Edits to a minibinder against a Bacteroidota esterase

A serine, set in the glycine-flanked motif typical of esterases, marks the site addressed here. The target is an esterase from Bacteroidota, possibly one domain of it, and the binder is a 78-residue helical protein. All structures and binding effects are computed, not measured, and may be mistaken.

Target sequence: MKKIIIIAFCITLIQSCNKDDKITDIVDTTGILNLTGGTNQVTINQTIDGNSVPRLVYIKTPQNLNSSLSYPIVFFFHGAEGSGQDFLQNNNIIELINSEEFIGVFPNGHSNNGSNGGFWNLGSEPTNADDVEFVDLIIDQLVTSPLIDTSKAYAIGFSNGSGMVNLLGKSTSHFNAIAPLFSQQILSTGDLTPTKAMSVFQVNGEVDGIIPLNGGVSSVGTFMSAQNSALNWANHFNCNSTAIQEDLNWGNTVLNSFTFSNCDDNHEIKYLIALNTGHGFTDEQTESVAYNQIWEFFKQY

Starting binder sequence: SLFEEMRGRFKDMDFEEFKDPLFEILLEEGLSEEEAEEFLEDFFERFPKGKREDYTEEEFRALFWFFQIAFAQYKKER

A model of the two together, with the target as the first chain:
């Protein structure tokens, strides 16, 4: 009688949780994250304005997951009103994960109105979430997996998410390197003091009409120039005061590269200006080269 | 979201046509015609003007990011 009731209850739960079974299966009853090869999904509950809010995180492993290894991790922070799917559906990133064998972490931003599109809270966005806390909670879950080496953690962010990775670099010690793409520090982030040296791979568009290379006042905040944002990092980490300049070619895109070397703990601060480029890479070949170069930079640190 | 509603409505419009639906929304939010026109002129002064084909999806998404915050600040100060 008790055994039949348990079977019926399990059938009901399976049927009612068909879309959620992967989330339940990936975090076991002891709280351990059990990654499988391919795309995994976890829900992180965060208290926002006194309410428990479930927040989705996608986790992408290399296709040929080796349970004897401990993998580096790369976080991907999407642009405003995006989701973790924005980067997860990028074939250049998926191919890089498989070929370079790191684990991708793709959290969803939050919106107060509960819409599908989310934001990273830099101070003015329509979200009350503490996203620094959210990343701490994600890391707390990730460390339960033997497949994850949180001592080799990196973050990439685009636009709103670029602001988020700069904020994380100032507010946490989780990351060995960050790649802020197509945005730079607002003054409120720039005024923060980091607690750990790390490396920075910043990319900005020369003719970005949304977040200008030279910065300025905006509704989102006062942006530093791209150069001053990079110099802000270099000064905190006691890098050489003179940048090493070189020109690069990523597919059809020419970039001016500036590197502040000899930073604390052998880190480096690099910022790149993509010539004739607006708010994002629009050429797929350029984008593929960019993610390869970011990973080659990250894995040094 | 306001961005998703507007994106679905306006994906094929050029940039100058884009202002008319924003103007209507501002009137529905309680602005006078003069207030709505002044707000839109001030907001778009800081962004490049052009046709829809000159803007990427990423540029439109970032534009609405800034717009939502700018309008929220305007309402608070008004």
């Amino acid at each position: 009688m008790k055994k039949i009731i348990i079977i019926a209850f399990c059938i009901t739960l399976i049927q009612s949780c068909n879309k959620d079974d992967k989330i339940t299966d990936i975090v076991d009853t002891t709280g351990i994250l059990n990654l499988t090869g391919g795309t995994n999904q976890v829900t992180i509950n965060q208290t926002i304005d006194g309410n428990s809010v479930p927040r989705l995180v996608y986790i992408k492993t290399p296709q040929n997951l080796n349970s004897s290894l401990s993998y580096p991790i790369v976080f991907f922070f999407h642009g405003a009103e995006g989701s973790g799917q924005d980067f997860l559906q990028n074939n250049n990133i998926i191919e890089l994960i498989n070929s370079e064998e790191f684990i991708g972490v793709f959290p969803n931003g939050h919106s107060n109105n509960g819409s599908n599109g989310g934001f990273w809270n830099l101070g003015s966005e329509p979200t009350n979430a503490d996203d620094v806390e959210f990343v701490d909670l994600i890391i707390d879950q990730l460390v339960t997996s033997p497949l994850i080496d949180t001592s080799k953690a990196y973050a990439i962010g685009f636009s709103n998410g670029s602001g988020m990775v700069n904020l994380l670099g100032k507010s946490t010690s989780h990351f060995n390197a960050i790649a802020p793409l197509f945005s730079q520090q607002i003054l409120s982030t720039g005024d923060l003091t980091p607690t750990k040296a790390m490396s920075v791979f910043q990319v900005n568009g020369e003719v970005d009409g949304i977040i200008p290379l030279n910065g300025g006042v905006s509704s989102v905040g006062t942006f530093m120039s791209a150069q001053n944002s990079a110099l802000n990092w270099a000064n905190h980490f006691n890098c050489n005061s003179t940048a090493i300049q070189e020109d690069l070619n990523w597919g059809n895109t020419v970039l001016n590269s500036f590197t502040f070397s000899n930073c604390d703990d052998n880190h480096e601060i690099k910022y790149l200006i993509a010539l004739n480029t607006g708010h994002g890479f629009t050429d797929e070949q350029t984008e593929s080269v960019a993610y390869n170069q970011i990973w080659e930079f990250f894995k040094q640190y | 979201s306001l961005f998703e509603e507007m994106r679905g409505r306006f994906k094929d419009m050029d940039f100058e046509e884009f202002k008319d639906p924003l103007f209507e929304i501002l009137l529905e939010e309680g602005l006078s015609e003069e207030e709505a026109e002044e707000f839109l002129e001030d907001f778009f002064e800081r962004f490049p003007k052009g046709k829809r084909e000159d803007y990427t999806e990423e540029e439109f998404r970032a534009l609405f990011w800034f717009f939502q915050i700018a309008f929220a600040q305007y309402k608070k100060e008004r």

The binder's fourth helix lies across a site built mostly of loops. Its Trp65 rests against that serine, target Ser159, and hydrogen-bonds to target Glu125. The starting design serves as the current lead until a variant betters it.

The first variant combines E59Q and R61H. Binder Glu59 rests on target Ile210, and Arg61 forms a salt bridge with target Asp86. The modelled interface deteriorates. Gln59 lies against target His279, while His61 only grazes target Ala80 and Glu81. The missing salt bridge is a plausible cause, though both edits may contribute.

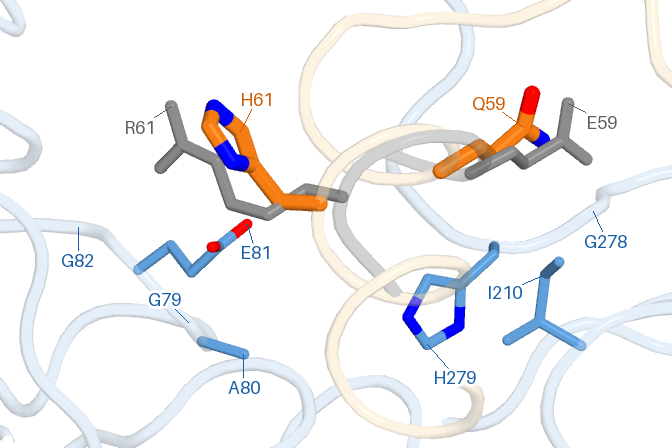
R61H and E59Q near target Ala80, Glu81, Ile210 and His279, with old side chains gray, new ones orange and target residues blue. Dashes in these pictures mark polar contacts in a single prediction; the text follows the consensus of the predictions, so the two can differ.

E59T comes with A70N, where binder Ala70 just brushes target Ser219. This variant is expected to be a much weaker binder. Thr59 keeps the Ile210 contact and Asn70 hydrogen-bonds to Ser219, so the contacts do not explain the decline.

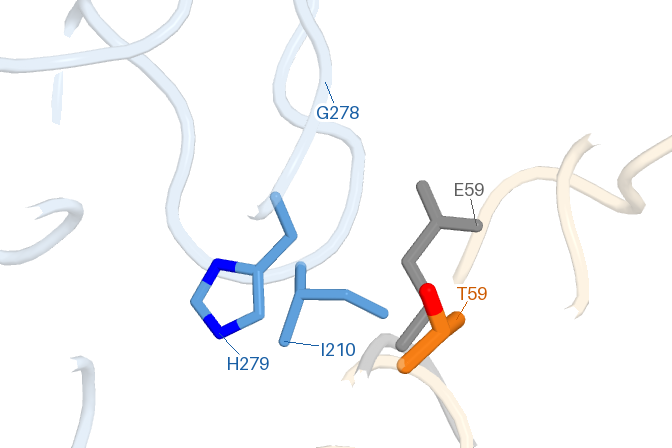
E59T beside target Ile210, Gly278 and His279.

T56R alters a binder loop residue that skims target His279 and Thr282, and A62Y replaces an alanine lying against target Ile210. The modelled interface deteriorates sharply. No reliable binding arrangement emerges. A tyrosine ring may not fit where a methyl group sat, but the arginine could also be responsible.

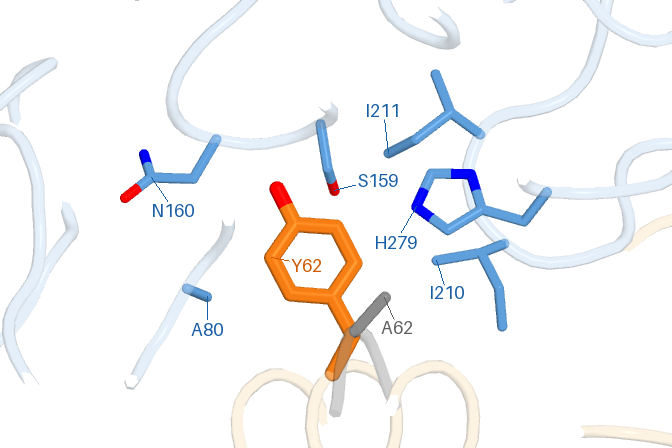
A62Y among target Ser159, Asn160, Ile210, Ile211 and His279.

Q68M replaces a binder glutamine that hydrogen-bonds to target Glu81. Predicted binding is essentially unchanged, and the edit is not kept. Met68 only brushes target Pro126, and binder Pro48 leaves target Gly209. The hydrogen bond appears dispensable, perhaps because water competes for it.

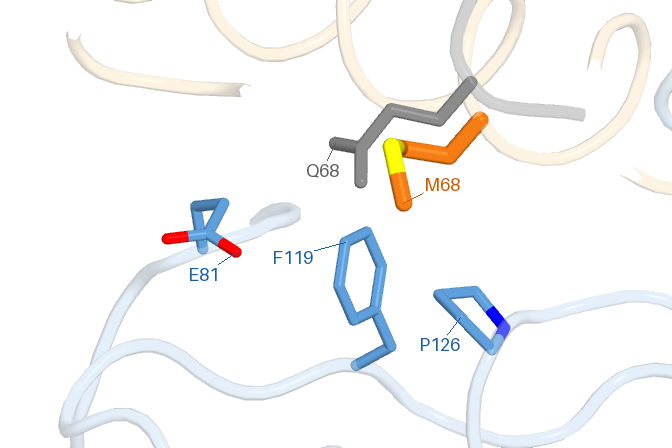
Q68M near target Glu81, Phe119 and Pro126.

The next variant pairs F47V with F66M. Binder Phe47 leans on target Ile210, while Phe66 meets target Ile210, Ile211, Ser218, Val220 and Phe223. The modelled interface improves, and both edits enter the current lead. Val47 merely grazes target Gly209. Met66 keeps Ile210, Val220 and a backbone hydrogen bond to target Ser219. Binder Glu59 and Phe64 gain contact with target His279 and Glu81, respectively, while Trp65 loses Ile211. Flexible methionine may let the helix settle better on this hydrophobic patch, although neither edit is tested alone.

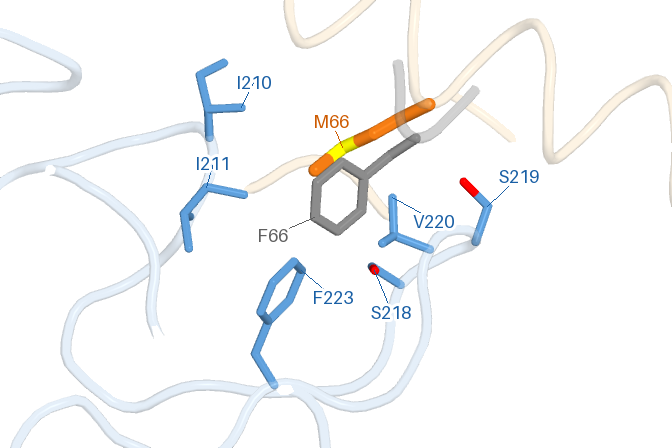
F66M beside target Ile210, Ile211, Val220 and Phe223.

E5Y and R9L change charged residues in the binder's first helix, neither in steady contact with the target. The result is expected to be a weaker binder. The new residues also stay clear of the target, yet binder Glu59 loses target His279. An indirect effect on the binder's fold or placement is possible.

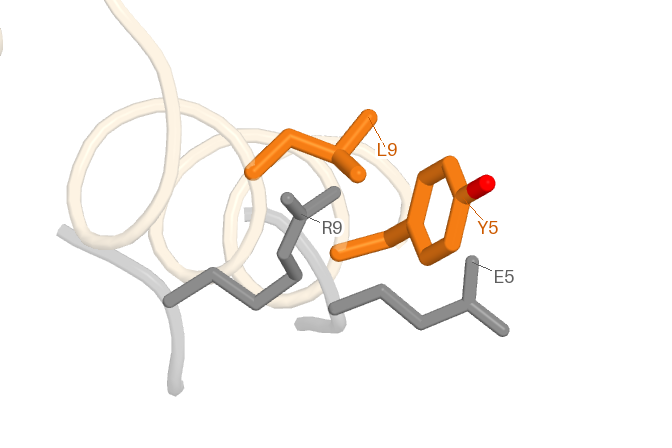
E5Y and R9L, with the old binder laid onto the new pose and no target residue close enough to draw.

R61T removes the binder arginine that, in the current lead, lies along target Ala80 and Glu81 and pairs with Asp86. The modelled interface deteriorates. Thr61 makes only glancing contact with Ala80 and Glu81. This single edit suggests that the position needs arginine's reach and positive charge.

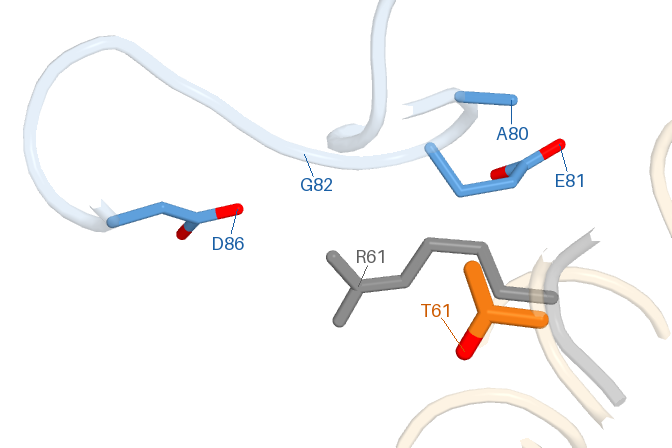
R61T near target Ala80, Glu81, Gly82 and Asp86.

R7L is combined with A70L. Binder Arg7 touches target Gly117 and forms a salt bridge with target Glu81, while Ala70 sits lightly against Ser219. A far weaker binder is predicted, with no dependable placement on the target. Leucine cannot replace the charge pairing at position 7 and may crowd position 70; either could account for the result.

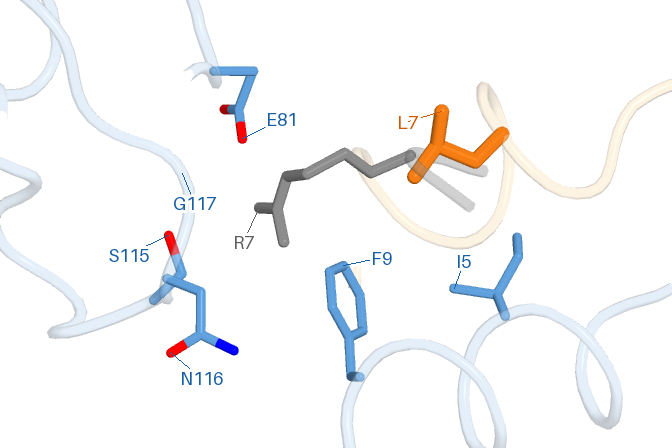
R7L near target Glu81, Ser115, Asn116 and Gly117.

L63Y and M66Y replace binder residues that both rest on target Ile210, with Met66 also reaching Val220. The modelled interface deteriorates. Tyr63 scarcely reaches Ile210, Tyr66 lies on target Ile211 and Phe223, and the binder shifts. Some contacts form, but binder Glu59, Phe64 and Trp65 lose target His279, Glu81 and Val220, respectively. The bulky, polar-tipped rings probably fit this patch poorly.

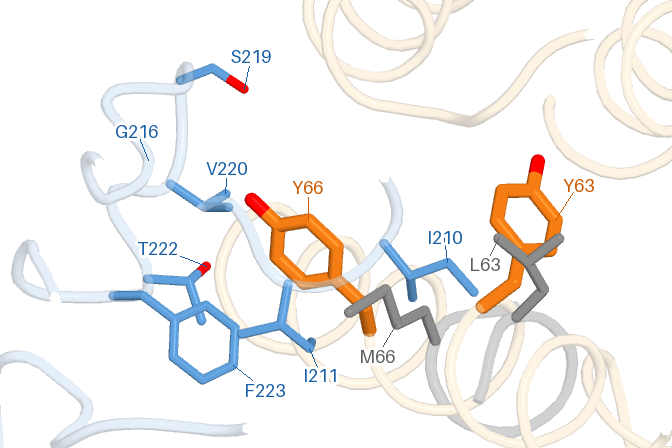
M66Y and L63Y near target Ile210, Ile211, Val220 and Phe223.

D20L, at a second-helix position with no lasting target contact, accompanies A70L, which again replaces the alanine beside target Ser219. This variant is expected to bind much more weakly. Neither leucine engages the target steadily. Binder Met66 and Gln73 lose their hydrogen bonds to Ser219, and Ile69 loses contact with it too. Bulk at position 70 may push this loop away, though D20L cannot be excluded.

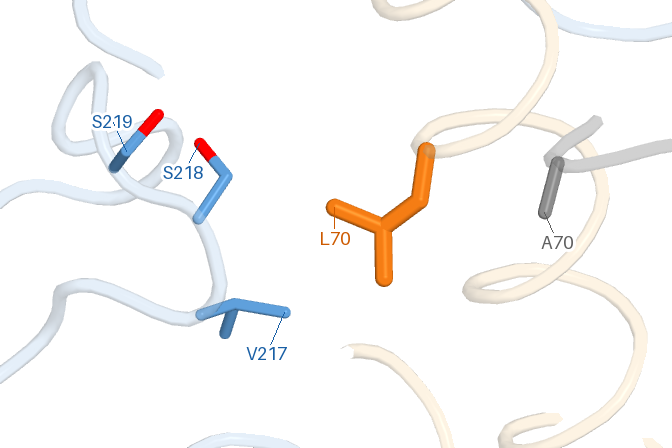
A70L beside target Val217, Ser218 and Ser219.

I69V shortens a binder side chain that contacts target Ser124, Glu125, Ser219 and Val220. The modelled interface holds about level, and the current lead retains isoleucine. Val69 keeps all these partners except Glu125, so the extra carbon seems to add little.

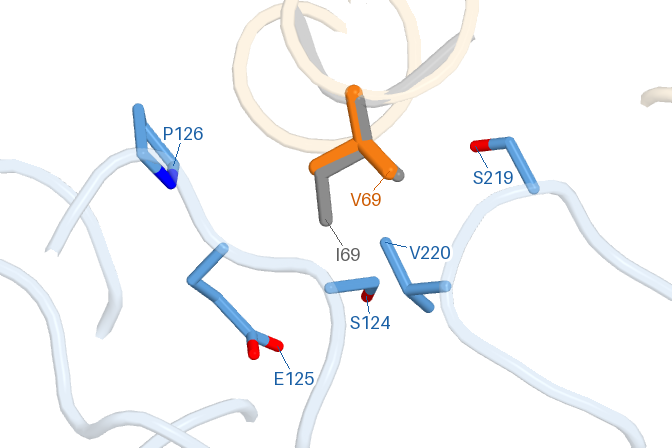
I69V among target Ser124, Glu125, Ser219 and Val220.

E24N changes a second-helix residue with no steady target partner, and A62S adds a hydroxyl to the binder alanine on target Ile210. The modelled interface deteriorates greatly. Asn24 remains disengaged and Ser62 still meets Ile210, so the contacts offer no clear explanation. Burying a polar group beside a hydrophobic one may be costly.

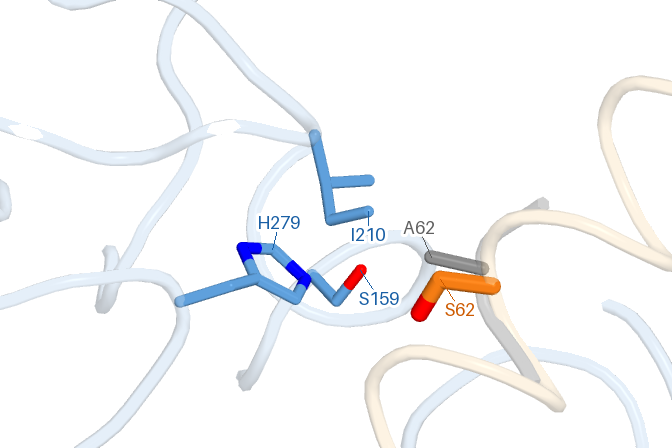
A62S near target Ser159, Ile210 and His279.

R61S and A70Q replace the binder's partner for target Asp86 and its alanine beside target Ser219. The expected outcome is a much weaker binder. Ser61 hydrogen-bonds to the backbone of target Ala80 but forms no salt bridge, and Gln70 only brushes Ser219. Lost charge and added bulk may both contribute, consistent with earlier variants at these positions.

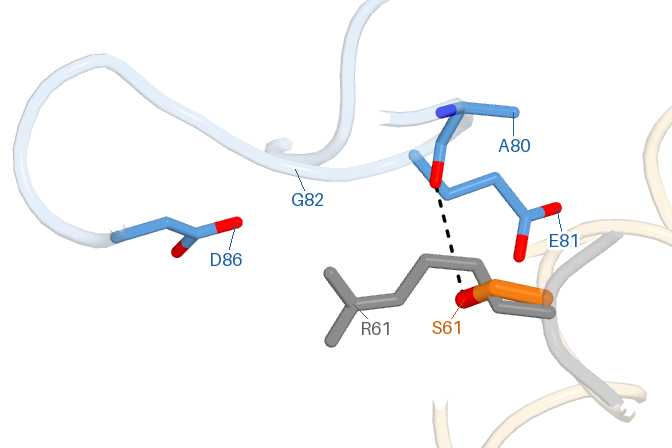
R61S near target Ala80, Glu81, Gly82 and Asp86.

E58N replaces a binder glutamate resting on target Phe158. The variant is expected to be a stronger binder and becomes the current lead. Asn58 keeps Phe158, adds contact with target His279 and hydrogen-bonds to its backbone. Binder Glu59 also bonds to that backbone, and Met66 reaches target Phe223. The shorter, neutral amide probably fits this loop better than a carboxylate.

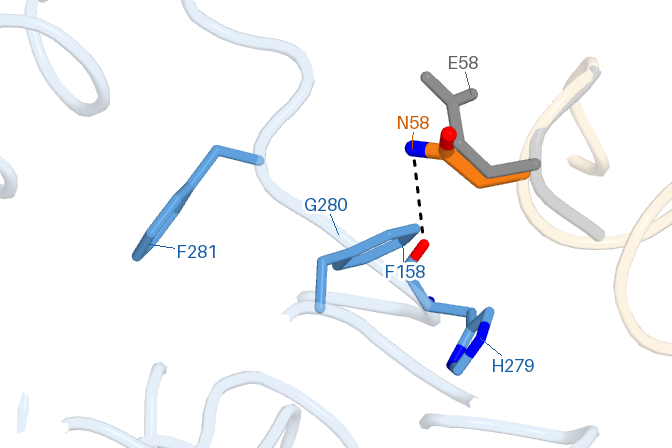
E58N beside target Phe158, His279, Gly280 and Phe281.

The best design overall carries F47V, E58N and F66M. It is predicted to bind more strongly than the start, with a confidently modelled interface.

Final binder sequence: SLFEEMRGRFKDMDFEEFKDPLFEILLEEGLSEEEAEEFLEDFFERVPKGKREDYTENEFRALFWMFQIAFAQYKKER

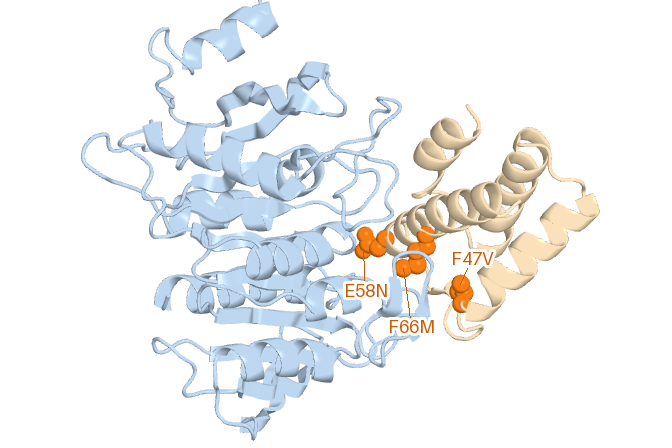
The final complex, with the target pale blue, the binder pale orange and side chains that differ from the start as orange spheres.

The predictions favor a fourth helix that joins hydrophobic packing to well-placed polar groups. The clearest preferences, from single edits, are asparagine at binder position 58, against target Phe158 and His279, and arginine at 61, reaching target Asp86. Trp65, never varied, sits centrally by target Ser159 and Glu125. Positions 68 and 69 tolerate methionine and valine, respectively.

Paired edits give less certain guidance. They favor methionine at binder position 66, with valine at 47, and Leu63 on the hydrophobic patch around target Ile210. They also support keeping Glu59 beside target His279, Arg7 opposite target Glu81, and alanines at 62 and 70. The changes to avoid are losing the arginine at 61, adding bulk or polarity at 62, enlarging 70, and placing tyrosines at 63 and 66 together.